Researcher: The target is ABC-three component system middle component 4, from Bacillaceae.

Target sequence, possibly a single domain: MNKKVPFIIPENDLGFRITRLLILIGELGLNKNKKPLLTLEKVAIFDFLLKNPFILDKVLVAEGKIKGIVLDETETGSIESQYPNIINLFDYGSIRGYIQLLVSFNLIEVVTVDSYLYITSEKGKEIIDKLSSTHISRIKELSKAMIVLRNMSSTQLVKKIKPFVKGI

Starting nanobody, numbered sequentially along the chain: QVQLVESGGGLVQAGGSLRLSCAASGIDIKLYPLAWYRQDPGKQRALVARIYTLGVTTYDDSVKGRFTISRDNAKNTVHLQMNSLKPEDTAVYYCNASFGAGGKNYWGQGTQVTVSS

Structure prediction before any mutation:
């Protein structure tokens, strides 16, 4: 039986958005040398790519990755149904608010060197490891695909994305 | 009741080494970023080193390469290995555990480090 259970996760669900950001920070917050990488700007940019897997695939292919990501049917639809919301592309204000909530719950930590960098806490990692669903697995998969981009500056990332969001 | 107790301070000649320890009770340090601060007379406490819950470390530029912060979650302790000590490292050193934005902020009573030339 290949019936899919209807699954509705509205984008305006605060719990869904907080969980997505926690997973994103968990997958991308440190490089293999345990050096923090995520400014607020980079969190916002990577969250945009998570919400727009078609654009992420284009960016990865342009970076010379022979294998992009495998898009599902809902991620490759018409331009209107898959259209990125340019007005909200890098909504730093909302991201800052969600980051502040994550910090207040001790799910992420702020590393202060020259700027604020965000990493998961031990508690946040434990929560991520306990999460399981098809949707959670997809967020983890997309976040892992962005590991090859994690060392780029926010300026570099915006330059890589712009060719695929023009024409609005 | 949360308690942080520092030890291992003392007098040492320039170029020498000390190892500071901080024993925690009333909290599980595994869940906290931990730090060492220093205080010079008449000044505010200044961050020397911090270790985050997953092991990321940060250091003030003046001690980078000479000091190493570490944690032992099984013993509920945090340490500061201080090598190549200089007279300007002389200060009272404080152990700190902090939690969340606007959250709890626990301090020890401090341990004196004095480095003679």
């Amino acid at each position: 039986m290949n019936k899919k259970v209807p699954f509705i996760i509205p984008e305006n669900d605060l719990g869904f958005r907080i969980t997505r950001l926690l997973i994103l920070i968990g997958e991308l917050g440190l490089n293999k040398n345990k050096k923090p990488l995520l400014t607020l700007e980079k969190v916002a940019i990577f969250d945009f790519l998570l919400k727009n897997p078609f654009i992420l695939d284009k960016v990865l292919v342009a970076e010379g990755k022979i294998k992009g990501i495998v898009l599902d049917e809902t991620e490759t639809g018409s331009i209107e149904s898959q259209y990125p919301n340019i007005i909200n592309l890098f909504d730093y204000g909302s991201i800052r608010g969600y980051i502040q909530l994550l910090v207040s719950f001790n799910l992420i930590e702020v590393v202060t060197v020259d700027s604020y960098l965000y990493i998961t806490s031990e508690k946040g990692k434990e929560i991520i490891d306990k999460l399981s669903s098809t949707h959670i697995s997809r967020i983890k998969e997309l976040s892992k695909a962005m590991i090859v981009l994690r060392n780029m500056s926010s300026t570099q990332l915006v330059k890589k994305i712009k060719p695929f969001v023009k024409g609005i | 009741q949360v308690q942080l107790v520092e030890s291992g301070g003392g007098l040492v000649q320039a170029g020498g080494s000390l190892r500071l320890s901080c024993a925690a009770s009333g909290i599980d340090i595994k869940l906290y970023p931990l730090a060492w601060y220093r205080q010079d007379p008449g000044k505010q406490r200044a961050l020397v080193a911090r270790i985050y819950t997953l092991g990321v470390t940060t250091y003030d530029d003046s001690v980078k390469g000479r000091f190493t912060i570490s944690r032992d979650n099984a013993k509920n302790t945090v340490h500061l290995q201080m090598n190549s000590l200089k007279p300007e490292d002389t200060a009272v050193y404080y152990c700190n555990a902090s939690f969340g934005a606007g959250g709890k902020n626990y301090w020890g009573q401090g341990t004196q480090v004095t480095v003679s030339s």

Modeller: All structures and binding outcomes here come from a prediction model, not from measurement.

Researcher: The first step makes p.Pro33Ile in the nanobody's CDR1 loop and p.Ala101Ser in CDR3. What happens?

Modeller: The variant ranks far lower, so the starting design remains the running best. Binder Pro33 rests against target Glu109, and Ala101 grazes target Val103, but neither replacement keeps a steady contact. The whole nanobody shifts, and its Tyr52 loses target Ile119. Either substitution, or the pair, could be responsible.

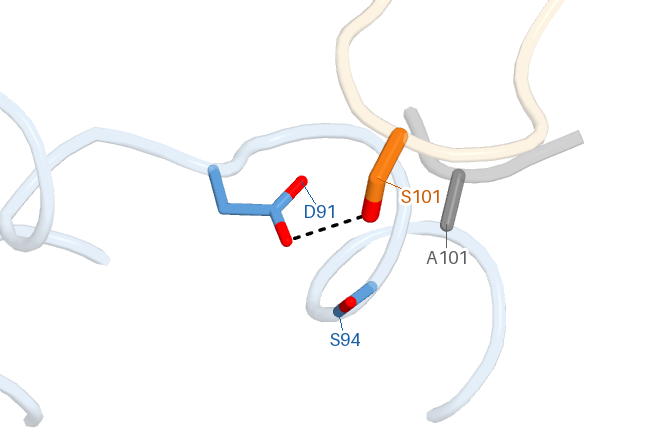
The p.Ala101Ser site near target Asp91 and Ser94, with the old binder laid onto the new pose, the old side chain gray, the new one orange and target residues blue. In every panel, a dashed line is a polar contact in that particular model; the text follows the consensus of the predictions, so the two can differ.

Researcher: What about p.Leu54Val and p.Val56Met in CDR2, with p.Gly100Ile in CDR3?

Modeller: That design is predicted to bind far worse and is dropped. In the running best, binder Leu54 lies against target Ser121, Glu122 and Lys125, its backbone hydrogen-bonding to Lys34. Binder Val56 fits among the target's nonpolar Leu30, Pro36 and Ile119, while Gly100 only brushes Val103 and Asn106. The variant has no reliable placement, so contacts cannot explain the loss.

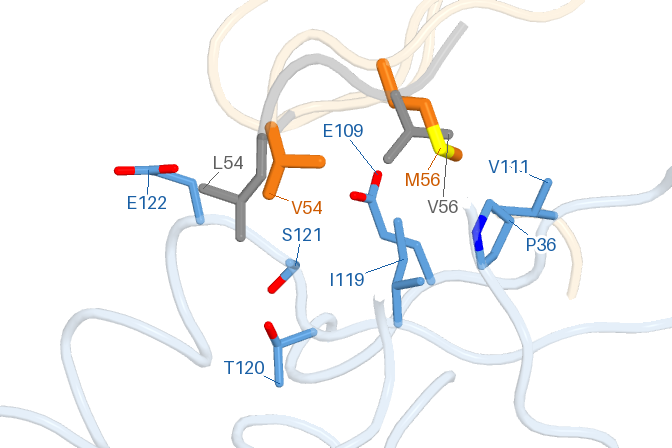
The p.Leu54Val and p.Val56Met sites, with target Pro36, Ile119, Ser121 and Glu122.

Researcher: How does the step with p.Leu31Met in CDR1, plus p.Phe99Tyr and p.Ala101Glu in CDR3, fare?

Modeller: It ranks higher and becomes the running best. Binder Leu31 hardly reaches target Asn106, whereas the flexible Met31 lies against Glu122 and Lys123 on a target helix. Tyr99 keeps the phenylalanine's contact with Asn106 and adds a hydrogen bond to it. Glu101, like alanine, only skims Val103. Binder Leu54 and Val56 also gain target Thr120 and Val111, respectively. Positions 31 and 99 look the likelier contributors, though neither is isolated.

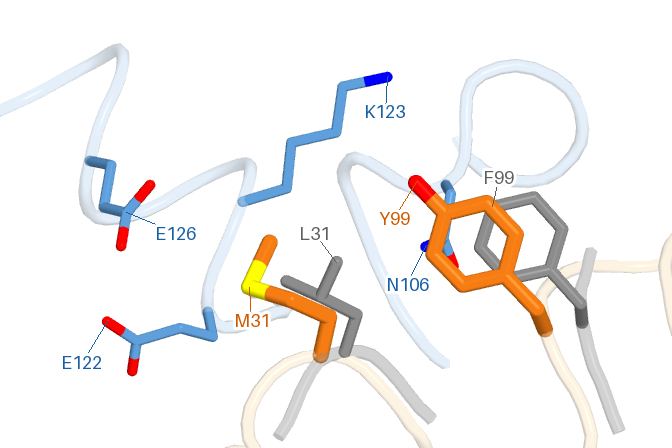
The p.Leu31Met and p.Phe99Tyr sites, with target Asn106, Glu122, Lys123 and Glu126.

Researcher: And p.Met31Tyr with p.Thr58Ile, in CDR2?

Modeller: This is expected to be a stronger binder, and both substitutions carry forward. Binder Tyr31 keeps target Glu122 and Lys123, extends to Glu126 and hydrogen-bonds with it, while its backbone bonds to Asn106. Tyrosine plausibly suits this charged helix because its ring can lie on the side chains' carbon stems while its hydroxyl meets a carboxylate. Ile58 remains peripheral, grazing target Val111 as threonine does, plus Thr112 and Val113. Binder Val56 loses Val111.

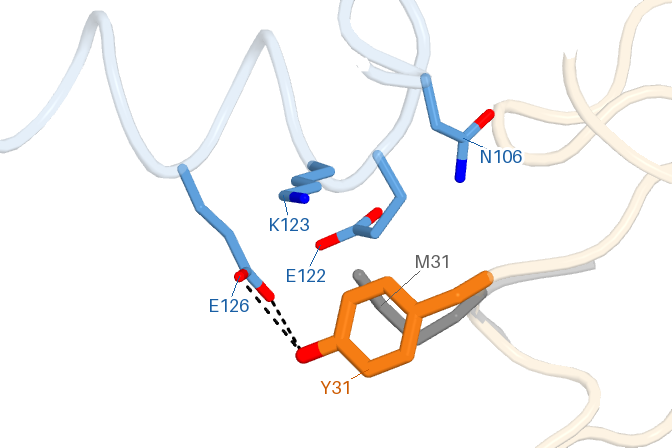
The p.Met31Tyr site, with target Asn106, Glu122, Lys123 and Glu126.

Researcher: What comes of p.Tyr31Ile and p.Pro33Phe, together with p.Thr53Ser in CDR2?

Modeller: The combination is predicted to be very harmful and is not kept. Binder Ile31 gives up the helix contacts and the Glu126 hydrogen bond, leaving a faint touch on Asn106. Phe33 meets target Glu109 as proline does. Ser53 preserves threonine's hydrogen bonds to Glu109 and the Glu122 backbone but, lacking the methyl group, no longer fits closely against either. Lost surface at both 31 and 53 is a reasonable explanation.

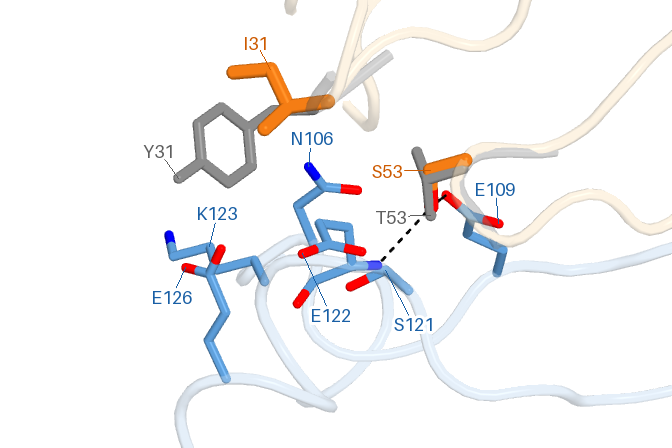
The p.Thr53Ser and p.Tyr31Ile sites, with target Asn106, Glu109, Glu122 and Glu126.

Researcher: Next is p.Lys30Ser in CDR1, with p.Thr53Arg and p.Tyr99Phe.

Modeller: It ranks far lower, leaving the running best unchanged. Binder Lys30 forms salt bridges with target Glu122 and Glu126, which serine cannot make. Arginine may be too large for Thr53's place between Glu109 and Glu122, despite its complementary charge. Tyr99 now just leans on Asn106, as phenylalanine does in the starting design. Without a dependable pose for the variant, these readings stay tentative.

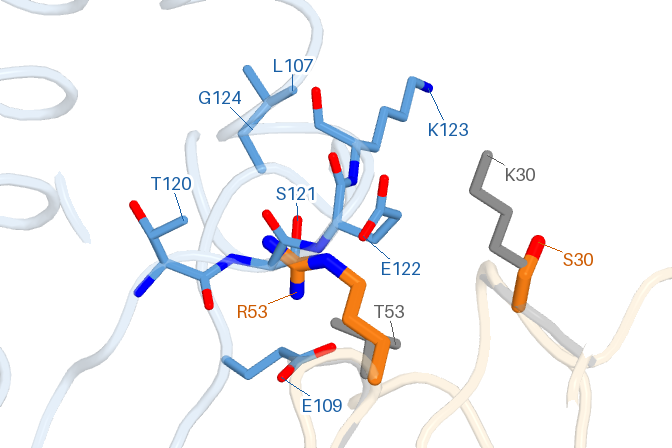
The p.Thr53Arg and p.Lys30Ser variant laid onto the earlier pose, with target Glu109, Ser121, Glu122 and Lys123.

Researcher: What does a step with p.Pro33Ile, p.Gly100Pro and p.Glu101Ser do?

Modeller: It is predicted to bind better and takes over as the running best. Binder positions 100 and 101 go from skimming target Val103 to real engagement. Pro100 sits against Asn106 and Glu109, and may stiffen CDR3. Ser101 touches Ser104 and hydrogen-bonds to Asn106 through both backbone and side chain. Ile33 retains Glu109. Elsewhere, binder Val56 regains Val111, Tyr31 loses its backbone bond to Asn106, and Leu54 loses Thr120 and Lys125.

Ile33 and Ser101 also appear in the much lower-ranked first step, so their value seems to depend on the surrounding residues.

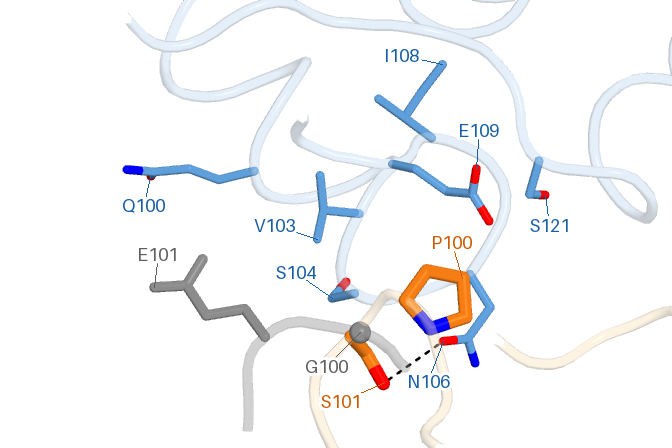
The p.Gly100Pro and p.Glu101Ser sites, with target Val103, Ser104, Asn106 and Glu109.

Researcher: How about p.Tyr52Phe in CDR2 with p.Pro100Leu?

Modeller: That pair is expected to give a weaker binder, so it is set aside. Binder Tyr52 lies along the target strand from Glu109 to Val111 and hydrogen-bonds to the Val110 backbone. Phe52 keeps that surface and adds Ile119, but has no hydroxyl for the bond. Leu100 contacts Val103, Glu109 and Val110 and makes a backbone bond to Asn106, yet neighbouring Ser101 loses its side-chain bond there. The added nonpolar contact apparently does not compensate.

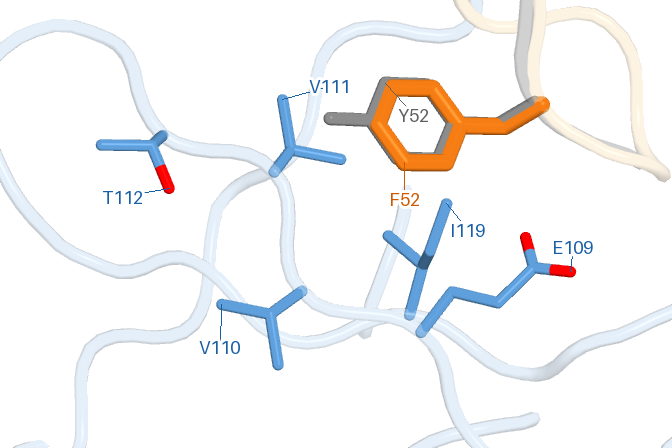
The p.Tyr52Phe site, with target Glu109, Val110, Val111 and Ile119.

Researcher: And p.Tyr31Phe, p.Val56Ala and p.Ser101Pro together?

Modeller: They are predicted to be harmful, and the running best stands. Binder Phe31 stays against target Glu122 and Glu126 but loses Lys123 and the hydrogen bond. Ala56 reaches only Pro36, where valine also covers Leu30, Val111 and Ile119. Pro101 touches Val103, Ser104 and Asn106 without serine's hydrogen bonds, and Pro100 loses its contacts. Although Leu54 recovers Thr120 and Lys125, each substitution removes something that could matter.

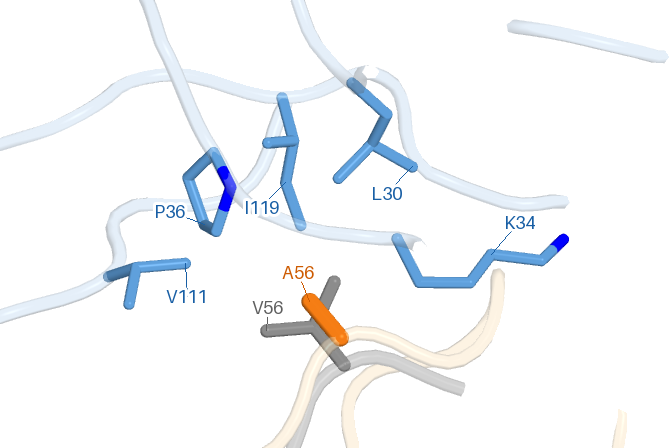
The p.Val56Ala site, with target Leu30, Pro36, Val111 and Ile119.

Researcher: What is the result of p.Tyr31Trp with p.Tyr52Val?

Modeller: The design ranks lower and is not carried forward. Binder Trp31 covers the same helix residues as tyrosine, without the bond to target Glu126. The short Val52 keeps only Glu109, giving up Val110, Val111 and the hydrogen bond. Binder Leu54 gains Ile119, Thr120 and a backbone bond to Glu109, while Ile33 loses Glu109 and Val56 loses Leu30. This suggests that CDR2 resettles without replacing what the tyrosines supply.

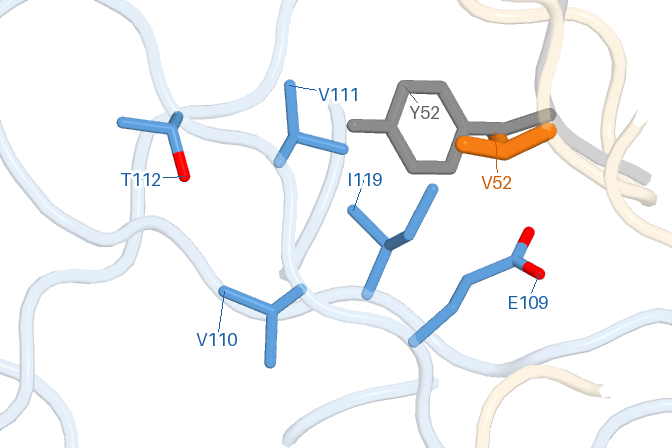
The p.Tyr52Val site, with target Glu109, Val110, Val111 and Ile119.

Researcher: Then p.Tyr52Leu and p.Leu54Tyr?

Modeller: A much weaker binder is expected, and neither is retained. Leucine at binder position 52 cannot supply tyrosine's bond to target Val110, and a ring at 54 might crowd the spot where leucine meets Ser121 and Glu122. That is inference from the old contacts, because the variant's position on the target is uncertain.

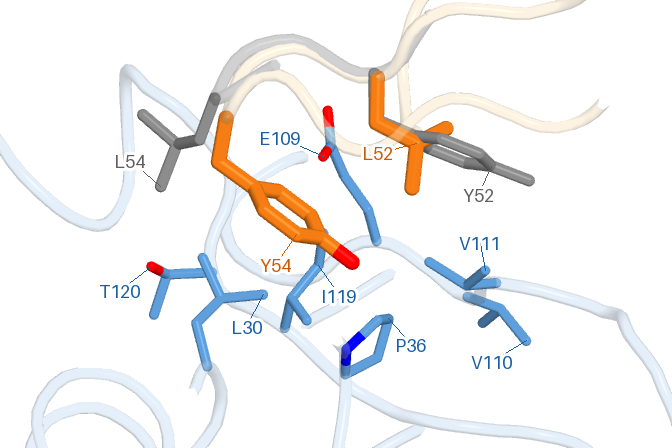
The p.Leu54Tyr and p.Tyr52Leu variant laid onto the earlier pose, with target Glu109, Val110, Ile119 and Thr120.

Researcher: How does p.Tyr52Phe do alongside p.Ile58Ala and p.Pro100Arg?

Modeller: This step is predicted to bind worse, so the running best holds. Binder Phe52 again gains target Ile119 and loses the Val110 bond, and Ala58 drops isoleucine's light contacts. Arg100 lies against Ser104 and Asn106, leaving Glu109 despite their opposite charges. Ser101 loses its hydrogen bonds to Asn106, and Val56 loses Val111. A new bond from binder Tyr99 to Lys123, and Leu54's return to Lys125, seem insufficient to offset this.

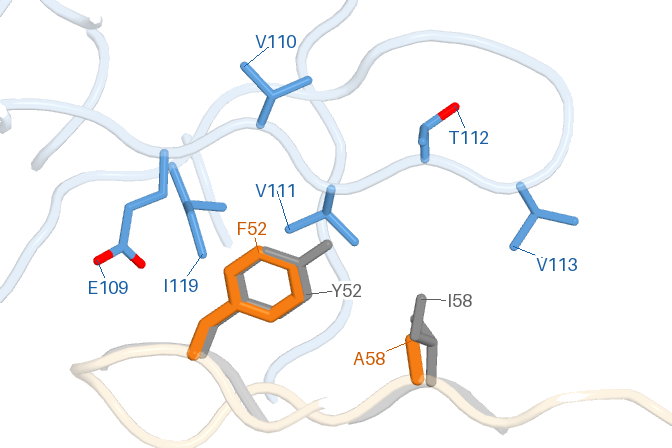
The p.Tyr52Phe and p.Ile58Ala sites, with target Val110, Val111, Thr112 and Val113.

Researcher: And p.Tyr52Phe paired with p.Thr53Val?

Modeller: It ranks far lower and is discarded. Both substitutions roughly preserve shape while removing a hydroxyl, which binder Tyr52 offers to target Val110, and Thr53 to Glu109 and the Glu122 backbone. No trustworthy pose emerges. Since the preceding Phe52 variants still dock, the polarity of Thr53 is a plausible extra loss, though it is not tested alone.

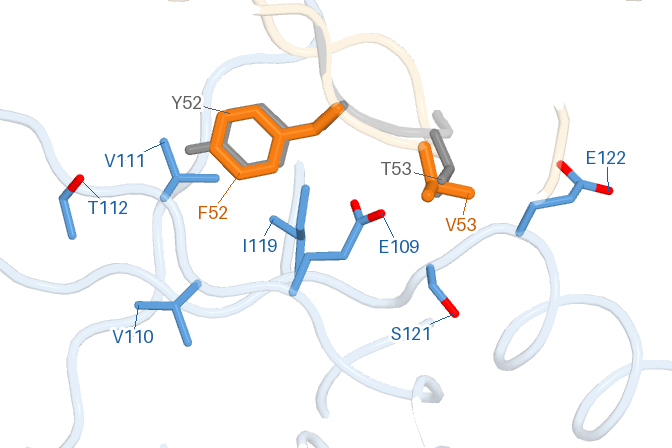
The p.Tyr52Phe and p.Thr53Val variant laid onto the earlier pose, with target Glu109, Val110 and Glu122.

Researcher: What about p.Lys30Ser, p.Ile33Met and p.Ser101Asp?

Modeller: Together they are predicted to be strongly harmful, and none is kept. The model cannot place this variant convincingly, so only the old contacts offer clues. Binder Ser30 forfeits the salt bridges to target Glu122 and Glu126, and Met33 alters the side chain resting on Glu109. Asp101 puts a charge where a neutral serine bonds to Asn106.

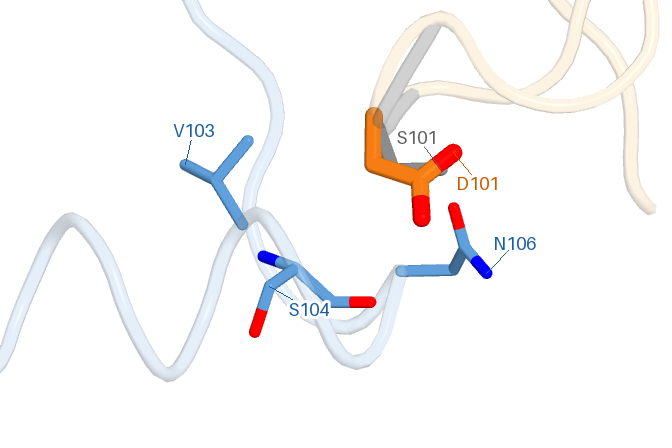
The p.Ser101Asp site in the variant laid onto the earlier pose, with target Val103, Ser104 and Asn106.

Researcher: How do p.Tyr31Glu, p.Tyr52Phe and p.Leu54Tyr combine?

Modeller: The result is expected to be a far weaker binder, and the running best stays. Binder Glu31 could be repelled by target Glu122 and Glu126, Phe52 lacks the hydroxyl for Val110, and Tyr54 again adds bulk near Ser121. With no settled binding mode, the contribution of each is unknown.

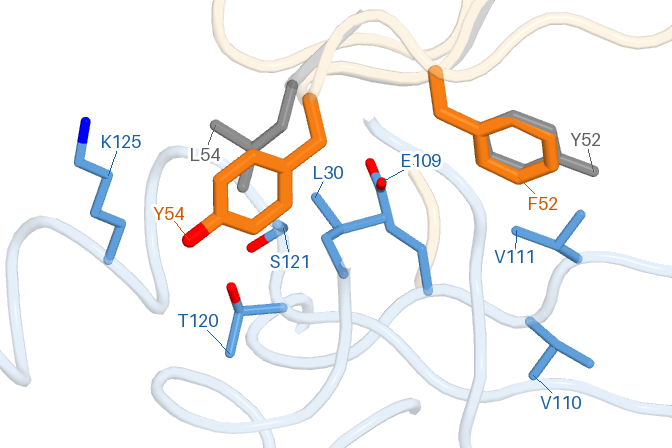
The p.Leu54Tyr and p.Tyr52Phe sites in the variant laid onto the earlier pose, with target Glu109, Val110, Ser121 and Lys125.

Researcher: What happens with p.Thr53Gly, p.Tyr99Phe and p.Pro100Leu?

Modeller: This variant ranks much lower and is left behind, with no credible pose to inspect. Glycine removes the binder side chain that links target Glu109 and Glu122, while the other two substitutions alter residues lying against Asn106. Phe99 and Leu100 each occur in designs that do dock, which casts suspicion on Gly53 without proving it responsible.

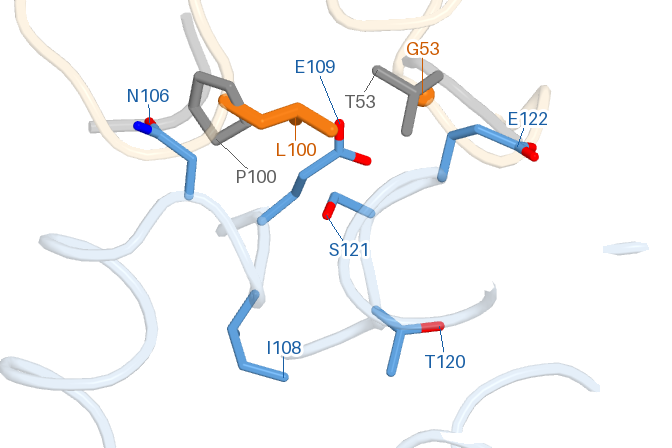
The p.Pro100Leu and p.Thr53Gly sites in the variant laid onto the earlier pose, with target Asn106, Glu109 and Glu122.

Researcher: And the step with p.Tyr31Leu, p.Tyr52Met and p.Pro100Gln?

Modeller: It is predicted to bind worse and is not adopted. Binder Leu31 merely grazes target Glu122, losing tyrosine's broad hold on the helix. Met52 touches Glu109, Val111 and Ile119 but leaves Val110. Gln100 takes up Val110, hydrogen-bonding to its backbone, and its own backbone bonds to Asn106. Binder Leu54 gains Thr120 and Lys125, and Ile58 replaces Val56 against Val111. These gains apparently fall short of what the tyrosines and proline provide.

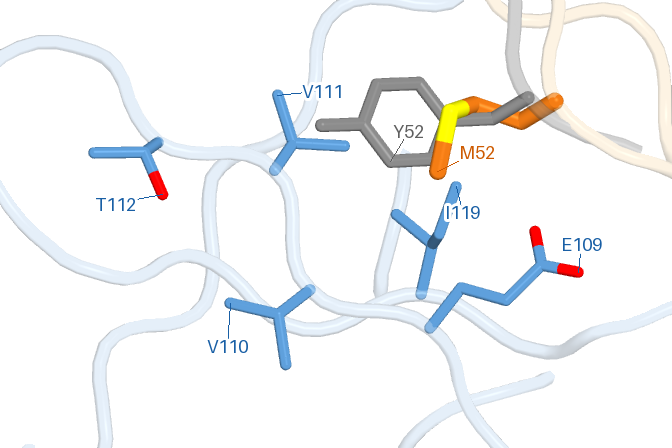
The p.Tyr52Met site, with target Glu109, Val110, Val111 and Ile119.

Researcher: Which design is best overall?

Modeller: The one from the seventh step, which ranks far higher than the start and has a confidently predicted interface. It carries p.Leu31Tyr, p.Pro33Ile, p.Thr58Ile, p.Phe99Tyr, p.Gly100Pro and p.Ala101Ser.

Its sequence: QVQLVESGGGLVQAGGSLRLSCAASGIDIKYYILAWYRQDPGKQRALVARIYTLGVTIYDDSVKGRFTISRDNAKNTVHLQMNSLKPEDTAVYYCNASYPSGGKNYWGQGTQVTVSS

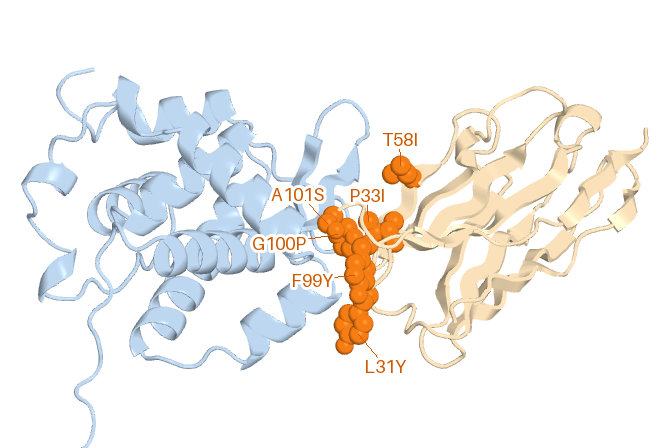
The whole final complex, with the target pale blue, the binder pale orange and side chains that differ from the start as orange spheres.

Researcher: What does this target want from a binder?

Modeller: The predictions favor side chains that combine a close fit with a well-placed polar group, though every step changes several residues, so individual preferences are inferred.

In CDR1, they favor a positive Lys30 and a hydroxyl-bearing Tyr31 against the target helix carrying Glu122 and Glu126, with Ile33 resting on Glu109. In CDR2, they favor Tyr52 bonding to the Val110 backbone, a compact, polar Thr53 between Glu109 and Glu122, Leu54 beside Ser121, and Val56 filling the nonpolar patch of Leu30, Pro36, Val111 and Ile119. In CDR3, they favor Tyr99, Pro100 and a small, hydrogen-bonding Ser101 around target Asn106.

They disfavor designs that remove the charge at binder position 30, replace Tyr31, Tyr52 or Thr53, put a ring at 54, shrink 56, or exchange Pro100 for a longer side chain. Extra nonpolar contact at the expense of those hydrogen bonds is not predicted to pay off.